# Supplementary note: side-chain edits in a three-helix minibinder against a gp53-like domain-containing protein

The only tryptophan at this site lies on a strand, among aliphatic and aromatic neighbours and beside loops rich in serine, threonine and asparagine. It belongs to the target, a gp53-like domain-containing protein from Enterobacterales.

Target sequence: MGSFKSRLTMNGYMLLPGGLIIQWGRVPLDYSMEHGSYAVPGGSVHKYKGSSLFPIAFPTSLMCITSTSNDVPNTYISSVYPASTREFGWSYQSTQAYNPAGSGSNSFCWVAFGF

Starting binder sequence: GEGESEKKQAEFLAAMIAQNEAKRKFQQAYTSPGLDPEEVEKELKEYEKALQDLFSRFAELFPDPEEGEEIAQLFISAIQSYVDKILKKIKKLH

Co-folded model of the target and the binder:
């Protein structure tokens, strides 16, 4: 059984055969980063955006990234975007309005694949 | 062997792409003017299925399957909670 270099924590990575890398983590929701809103039945949805560093930089390329949410009362769509080999951009949408005090206990999860 | 690892990596990448498409469809349905709760529920269930498949294949990439499953379960639990909350919200809108 082969052994791969890895960091098996909440924000972690694993080197795979062939020089491929998988990375994963959670980003705390930060309600101080609002950049707009839109109406929906029953109220408004607020949009937030920012960026985060990967646990380790991809040496060459980010191939694909995706996200999900484990937010509890304000549950929303999270989206992630390639930015560079060192960081990714993100946005999420929440019924929680702008709060200059920043983040709560909620987060979204992400996983990325590249080399 | 190495061919098996390459196949698992290709299947994981394909699952990531499929999940991103399912997420896009769900997001479109959920944010559409004149929201249709049945369409939103359908797309949410397809998104949940794509996410569950993704994290099953994520766990298969680990040389120690128990470690892969532990990490995958954190994501699967978050997915289930997310889906349950969205379903409750669309039901309250009706």
């Amino acid at each position: 059984m082969g052994s791969f270099k890895s960091r098996l924590t909440m924000n972690g990575y694993m080197l795979l055969p062939g020089g491929l890398i998988i990375q994963w983590g959670r980003v705390p929701l930060d309600y101080s980063m609002e950049h707009g809103s839109y109406a929906v039945p029953g109220g408004s949805v607020h949009k937030y955006k920012g960026s985060s560093l990967f646990p380790i930089a991809f040496p060459t390329s980010l191939m694909c990234i995706t996200s999900t949410s484990n937010d509890v009362p304000n549950t929303y769509i999270s989206s992630v975007y390639p930015a560079s080999t060192r960081e990714f951009g993100w946005s999420y949408q929440s019924t929680q309005a702008y709060n200059p005090a920043g983040s709560g206990s909620n987060s979204f999860c992400w996983v990325a694949f590249g080399f | 062997g190495e061919g098996e690892s390459e196949k698992k990596q290709a299947e994981f990448l394909a699952a990531m792409i499929a999940q991103n498409e399912a997420k896009r469809k769900f997001q479109q349905a959920y944010t559409s003017p004149g929201l249709d709760p049945e369409e939103v529920e359908k797309e949410l269930k397809e998104y949940e299925k794509a996410l569950q498949d993704l994290f099953s294949r994520f766990a298969e990439l680990f040389p120690d399957p128990e470690e892969g499953e532990e990490i995958a379960q954190l994501f699967i639990s978050a997915i289930q909670s997310y889906v349950d909350k969205i379903l409750k919200k669309i039901k309250k809108l009706h």

That tryptophan is W24. In the starting model, the binder's F58, F62, I71 and F75 surrounded it. Helix 1 of the binder ran beside target strand residues C64 to S67, where M16 met apolar side chains and Q19, N20 and K23 made hydrogen bonds. Helix 3 reached the target's loop from T68 to T75.

Every structure and binding effect below was computed, not measured; plausible as they may be, they remain predictions. Each round applied its edits to the best design so far, called the reference.

## Round 1: K23W/K85Y/K89N

If the binder were given K23W/K85Y/K89N, it would likely bind the target far worse, so the starting design remained the reference. K23, on helix 1, had hydrogen-bonded to target S67 and to the backbone of S78. On helix 3, K89 had hydrogen-bonded to Y76, while K85 only grazed D71, V72 and P73. The variant could not be placed reliably on the target, so no new contacts could be read. Losing the lysine charge at position 23, beside polar partners, may have contributed, but the edits were not separated.

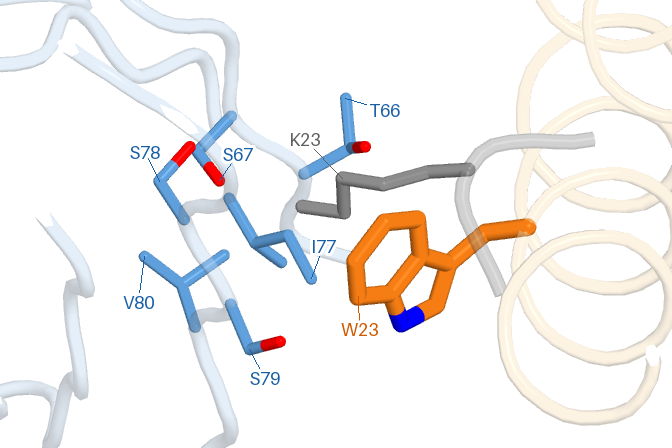
K23W near target residues S67, I77 and S78, with the old side chain in gray, the new one in orange and the target's residues in blue. The close-ups each come from a single predicted structure, whose polar contacts are dashed; a bond that most other predictions lack is treated as absent in the text.

## Round 2: S5M/K85N/K89Y

The binding outlook for S5M/K85N/K89Y was likely positive, a plain gain, and the variant became the reference. On helix 1, S5 had only brushed target P17, whereas M5 packed against it. On helix 3, N85 hydrogen-bonded to the backbone of V72 and packed on P73, where K85 had made slight contact. Y89 gave up the lysine's hydrogen bond to Y76 and packed on T75. M16 also gained contact with T66. Methionine's larger apolar surface against P17 is one plausible contributor among the joined edits.

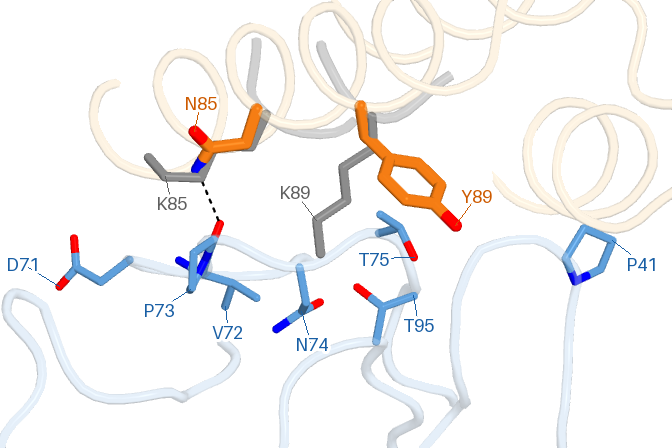
K85N and K89Y beside target residues V72, P73 and T75.

## Round 3: I17A/Y30S/F62I

As far as binding the target went, I17A/Y30S/F62I was predicted to be strongly detrimental, and the reference did not change. Y30, on helix 1, had packed on target T75 and Y76 and hydrogen-bonded to the backbone of T75. F62, in the loop after helix 2, had packed on L8, M14 and W24; I17 had made only light contact with C64. No dependable placement emerged for the variant. All these edits removed side-chain bulk, which may have weakened the apolar contacts, though the share of each is unknown.

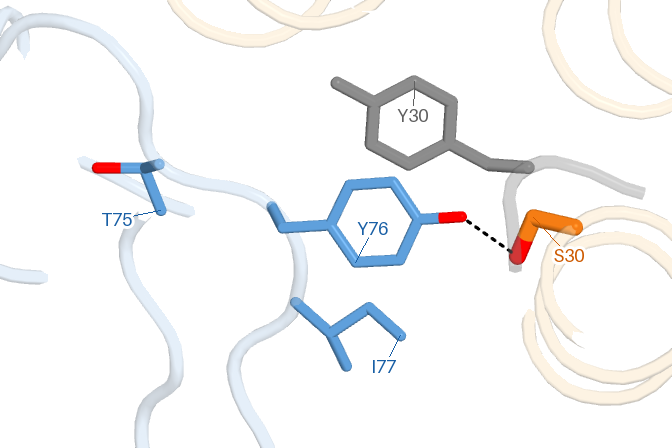
Y30S near target residues T75, Y76 and I77.

## Round 4: M16W/Q19S/L74I

The affinity of the M16W/Q19S/L74I variant probably sank far below that of the reference, which was kept. M16, on helix 1, had packed on target C64, I65, T66 and V111. One helical turn on, Q19 had hydrogen-bonded to T66 and packed on it, while L74 on helix 3 had met M10. The model gave no trustworthy position for the replacements. Tryptophan is much bulkier than methionine and may not have fitted at position 16, but the round did not test it alone.

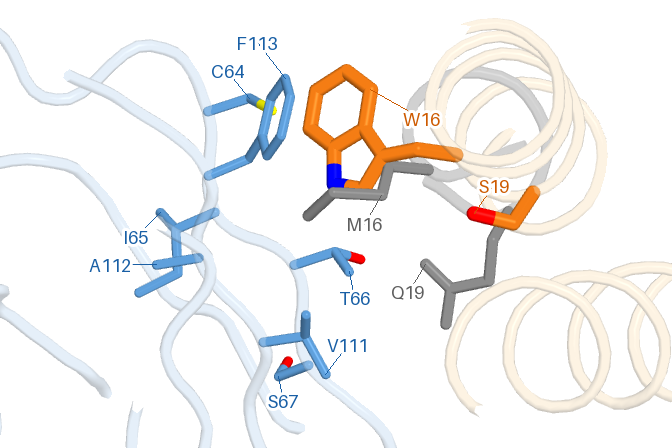
M16W and Q19S facing target residues C64, I65, T66 and V111.

## Round 5: Q9D/L61A/N85H

Grafting Q9D/L61A/N85H onto the reference was predicted to loosen its grip on the target severely, and the edits were not carried forward. Q9, on helix 1, had hydrogen-bonded to the backbone of target P17 and packed on L20. L61, on helix 2, had lightly touched M14, L16 and I22, and N85 had hydrogen-bonded to the backbone of V72 while packing on P73. With no settled pose for the variant, the new contacts stayed unknown. The loss of apolar bulk in L61A is a possible factor, not an isolated cause.

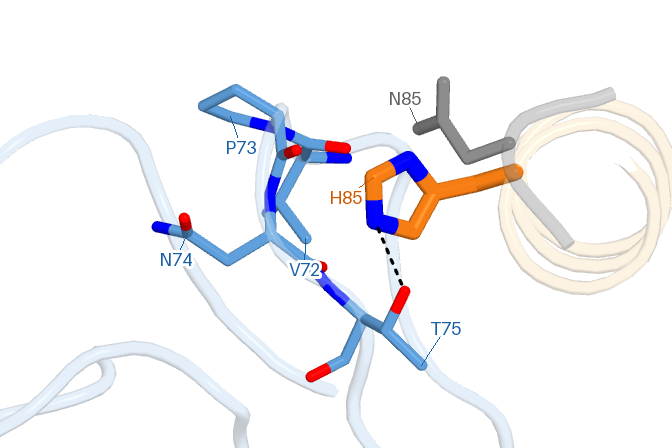
N85H near target residues V72, P73 and N74.

## Round 6: E2D/F75P

Introduced into the reference, E2D/F75P produced a large predicted gain in binding to the target, and the variant became the new reference. Residue 2 had no steady contact with the target before or after. On helix 3, F75 had packed on target W24 and C109; P75 kept C109 but lost W24. Elsewhere, L61 and F62 gained packing on I22, and L74 on C109, while M16 lost T66 and I79 lost T68. Proline is usually unfavourable within a helix, and these modest shifts do not explain so large a gain.

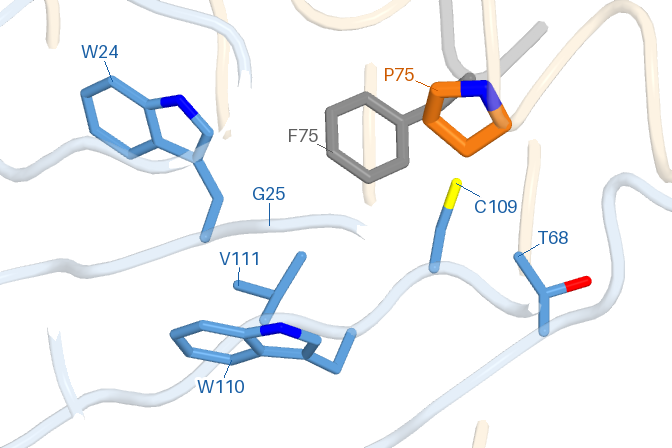
F75P near target residues W24, T68 and C109.

## Round 7: F12M/Y47L/E67Y

If the binder were given F12M/Y47L/E67Y, it would likely bind the target worse, so the reference stood. F12, on helix 1, had packed on target I22, V111 and F113; M12 held only I22. Y47, on helix 2, went from light contact with S67 and T68 to none that was steady as leucine. At position 67 on helix 3, glutamate and tyrosine both packed on L8. Q9 gained L16, but L61 lost L16 and I22, and F62 lost I22. Losing the aromatic ring at position 12 probably weakened the apolar packing, though the other edits may have mattered too.

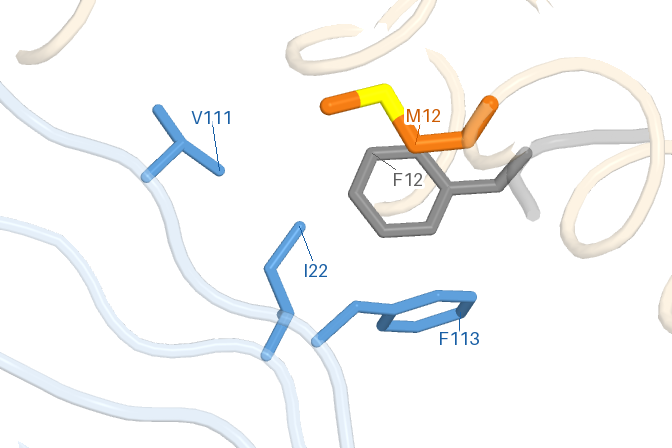
F12M near target residues I22, V111 and F113.

## Round 8: Q9Y/F12I/N85M

The binding outlook for Q9Y/F12I/N85M was likely very negative, and the reference was retained. Q9 had hydrogen-bonded to the backbone of target P17 and packed on L20, F12 had packed on I22, V111 and F113, and N85 had packed on P73. None of the new side chains had a dependable modelled position. Isoleucine lacks the aromatic ring that F12 set against the target, a possible reason for part of the loss, although all the edits came together.

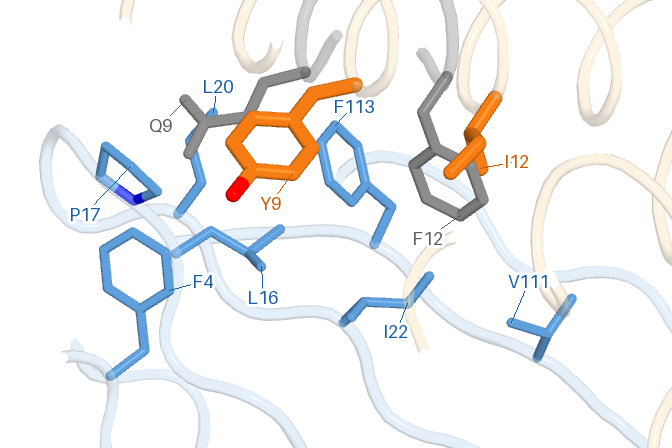
Q9Y and F12I near target residues P17, L20, I22 and F113.

## Round 9: M5I/I17M/S81L

As far as binding the target went, M5I/I17M/S81L was predicted to be strongly detrimental, and it was set aside. M5 had packed on target F4 and P17, and I5 kept only P17. I17 and S81 had lightly touched C64 and V72 respectively, and their replacements held no steady contact. N20 lost packing on T66, F62 on I22 and P63 on F4, while F58 gained V111. The less flexible isoleucine may have suited position 5 poorly, but these losses look too small to account for the size of the drop.

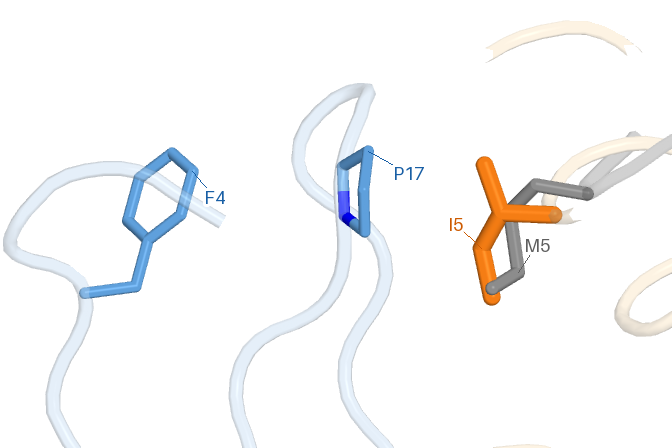
M5I beside target residues F4 and P17.

## Round 10: Q9A/Y47L/Y82F

The affinity of the Q9A/Y47L/Y82F variant probably stayed level with that of the reference, which was therefore kept. A9 lost the hydrogen bond to the backbone of target P17 and the packing on L20, but met F113. Y47 had made only light contact, and L47 made none that was steady. On helix 3, Y82 had packed on N74, T75 and Y76 and hydrogen-bonded to the backbone of Y76; F82 packed on S69 and Y76 without that bond. I86 also lost T75. Keeping an aromatic ring at position 82 may have helped to hold binding steady.

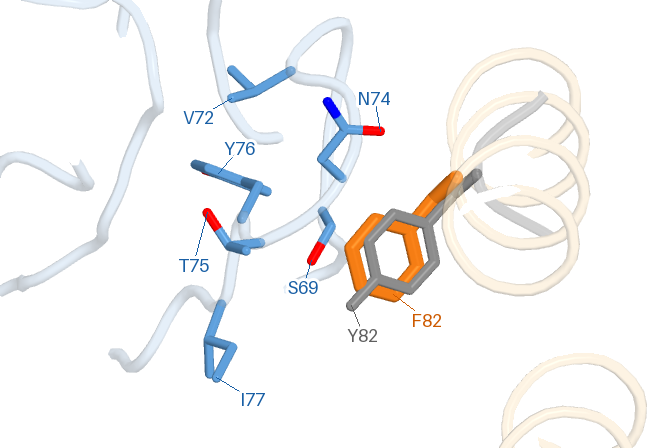
Y82F near target residues S69, T75 and Y76.

## Round 11: Y30L/L74M/S81K

Grafting Y30L/L74M/S81K onto the reference was predicted to improve its grip on the target, a plain gain, and the variant became the reference. L30 kept the packing on target Y76 but lost tyrosine's hydrogen bond to the backbone of T75. On helix 3, L74 had packed on C109, and M74 met both C109 and R26. Residue 81 changed from lightly touching V72 to lightly touching D71. Y47 gained a hydrogen bond to S69, and Y89 gained packing on Y76 and a hydrogen bond to the backbone of P41. A78 lost N70, and I86 lost T75. Methionine's longer side chain may have helped at position 74, though the edits were not tested singly.

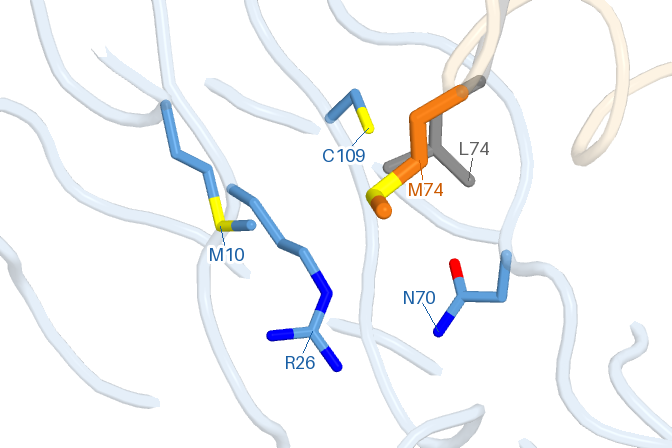
L74M near target residues M10, R26 and C109.

## Round 12: L30Q/F58M/K81N

Introduced into the reference, L30Q/F58M/K81N produced a large predicted loss in binding to the target, and the reference was unchanged. L30 had packed on target Y76, whereas Q30 only skimmed I77. On helix 2, M58 still packed on I22 and W24, as F58 had. Residue 81 touched D71 lightly in either form. M16 lost A112 and F113, and Q19 lost its hydrogen bond to the backbone of S67, while K23 gained I77. Glutamine's polarity probably suited the Y76 surface less well than leucine, but the contacts only partly explain the drop.

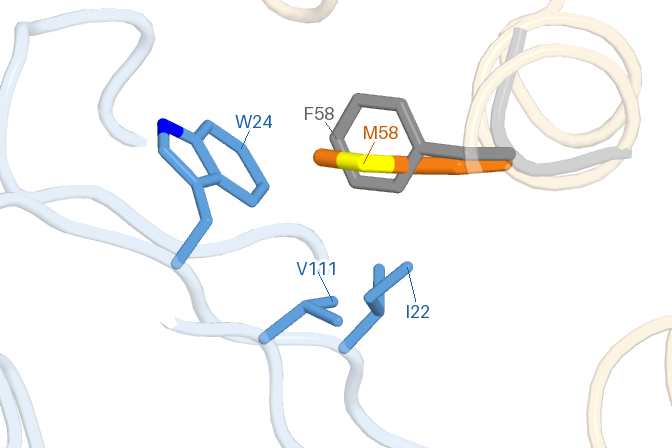
F58M near target residues I22, W24 and V111.

## Round 13: Q9L/K23Y/Y82L

If the binder were given Q9L/K23Y/Y82L, it would likely bind the target far worse, so the reference was kept. Q9 had hydrogen-bonded to the backbone of target P17 and packed on L20. K23 had hydrogen-bonded to S67 and to the backbone of S78. Y82 had packed on S69 and T75 and hydrogen-bonded to the backbone of Y76. The variant's placement was too uncertain to read. Unlike the earlier Y82F, Y82L removed the aromatic ring, which may have mattered, as may the edits beside it.

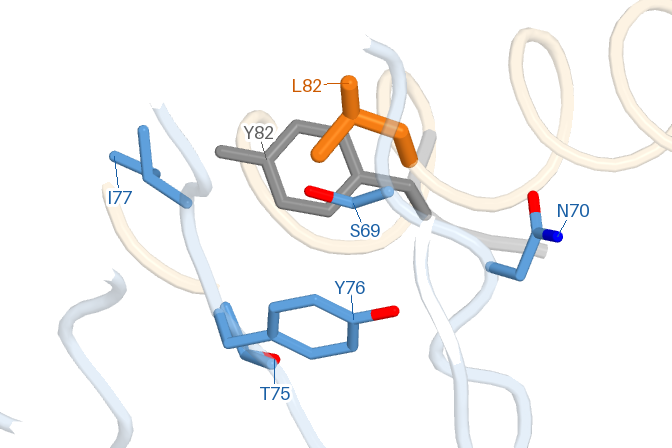
Y82L near target residues S69, T75 and Y76.

## Round 14: M16R/K23I/F62R

The binding outlook for M16R/K23I/F62R was likely very negative, and none of the edits was carried forward. M16 had packed on target C64, I65, T66, V111, A112 and F113, and F62 on L8, M14, I22 and W24. K23 had hydrogen-bonded to S67 and to the backbone of S78. No credible placement was obtained. Arginine at positions 16 and 62 would have set charge against largely apolar surroundings, the likeliest reason for the loss, although K23I was also present.

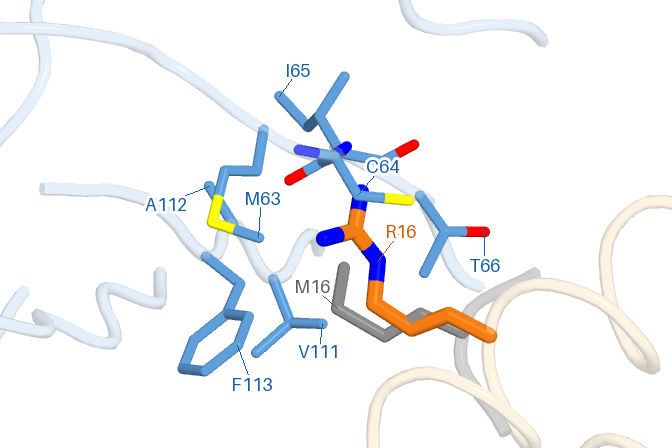
M16R laid onto the earlier design's pose, near target residues C64, I65, V111 and F113.

## Round 15: P75F/Y89K

As far as binding the target went, P75F/Y89K was predicted to be detrimental, and the reference held. P75 had packed on target T68 and C109; F75 met W24 and C109. Y89 had packed on Y76 and hydrogen-bonded to the backbone of P41, but K89 only brushed P73 and T95. K23 gained a hydrogen bond to the backbone of S67, L30 gained I77 and M74 gained M10. Against that, M16 lost F113, Q19 its hydrogen bond to the backbone of S67, and N20 its packing on T66. Losing the tyrosine ring beside Y76 probably contributed, but the effect of P75F could not be separated.

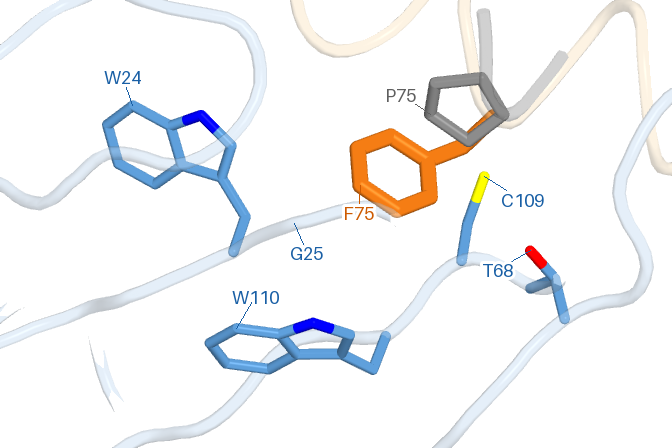
P75F near target residues W24, T68 and C109.

## Round 16: N20R/Q27K/F62L

The affinity of the N20R/Q27K/F62L variant probably sank below that of the reference, which was kept. N20 had hydrogen-bonded to target T66 and to the backbone of I65, and R20 merely grazed C64. K27 kept Q27's packing on I77 but exchanged a hydrogen bond to the backbone of S78 for one to S79. L62 kept M14 and W24 but lost L8 and I22. Q9 gained L16 but lost L20 and its bond to the P17 backbone, and M5 lost F4. L30 gained I77, and P63 gained L8. The lost N20 hydrogen bonds are a likely contributor, alongside the smaller apolar surface at position 62.

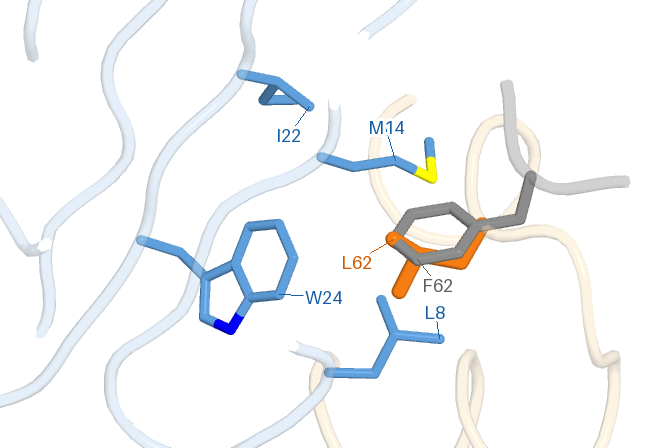
F62L near target residues L8, M14, I22 and W24.

## The overall best design

The best design was the round 11 variant, which combined E2D, S5M, Y30L, L74M, F75P, S81K, K85N and K89Y. It was predicted to bind far better than the starting design, and its interface was modelled with confidence.

Final binder sequence: GDGEMEKKQAEFLAAMIAQNEAKRKFQQALTSPGLDPEEVEKELKEYEKALQDLFSRFAELFPDPEEGEEIAQMPISAIQKYVDNILKYIKKLH

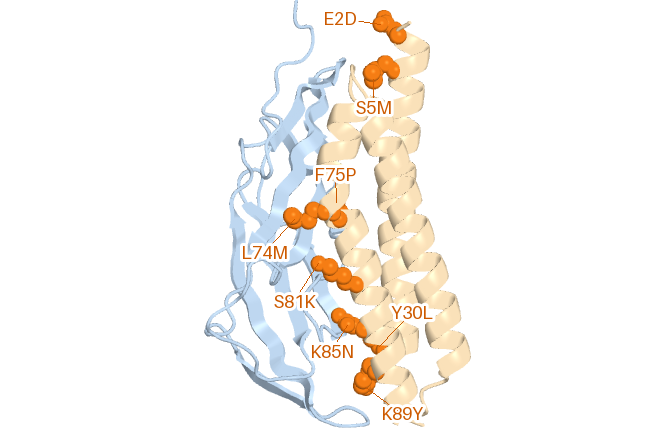
The whole final complex, with the target in pale blue, the binder in pale orange and the side chains that differ from the start as orange spheres.

## What this target wants from a binder

The predictions favor an apolar core opposite target L8, M14, I22, W24, V111 and F113. Phenylalanine was favored at binder positions 12 and 62: methionine and isoleucine at 12, and isoleucine, leucine and arginine at 62, all came in losing combinations. Methionine was favored at 16, where tryptophan and arginine accompanied large losses.

Next to this core, the predictions favor polar side chains facing target I65 to S67 and S78. K23 is the best supported, since tryptophan, tyrosine and isoleucine there all coincided with large losses. Q19 and N20 made matching hydrogen bonds, but each was varied only once, in company.

Around target Y76, leucine was favored at position 30, with serine and glutamine in losing sets. An aromatic residue was favored at 82, where phenylalanine held level and leucine did not. Tyrosine was favored over lysine at 89 in both directions of exchange, though never alone. Asparagine at 85 and methionine at 5 and 74 also belonged to the best design, with the same caveat.

Proline at position 75 was favored over phenylalanine in both directions, yet the contacts do not say why, so it should not be read as a general rule for helices. Position 9 is unsettled: alanine was tolerated in one combination, while aspartate, tyrosine and leucine appeared in poor ones. The predictions advise most clearly against charge in the apolar core, loss of the lysine at 23, and loss of the aromatic rings at 12, 62 and 82.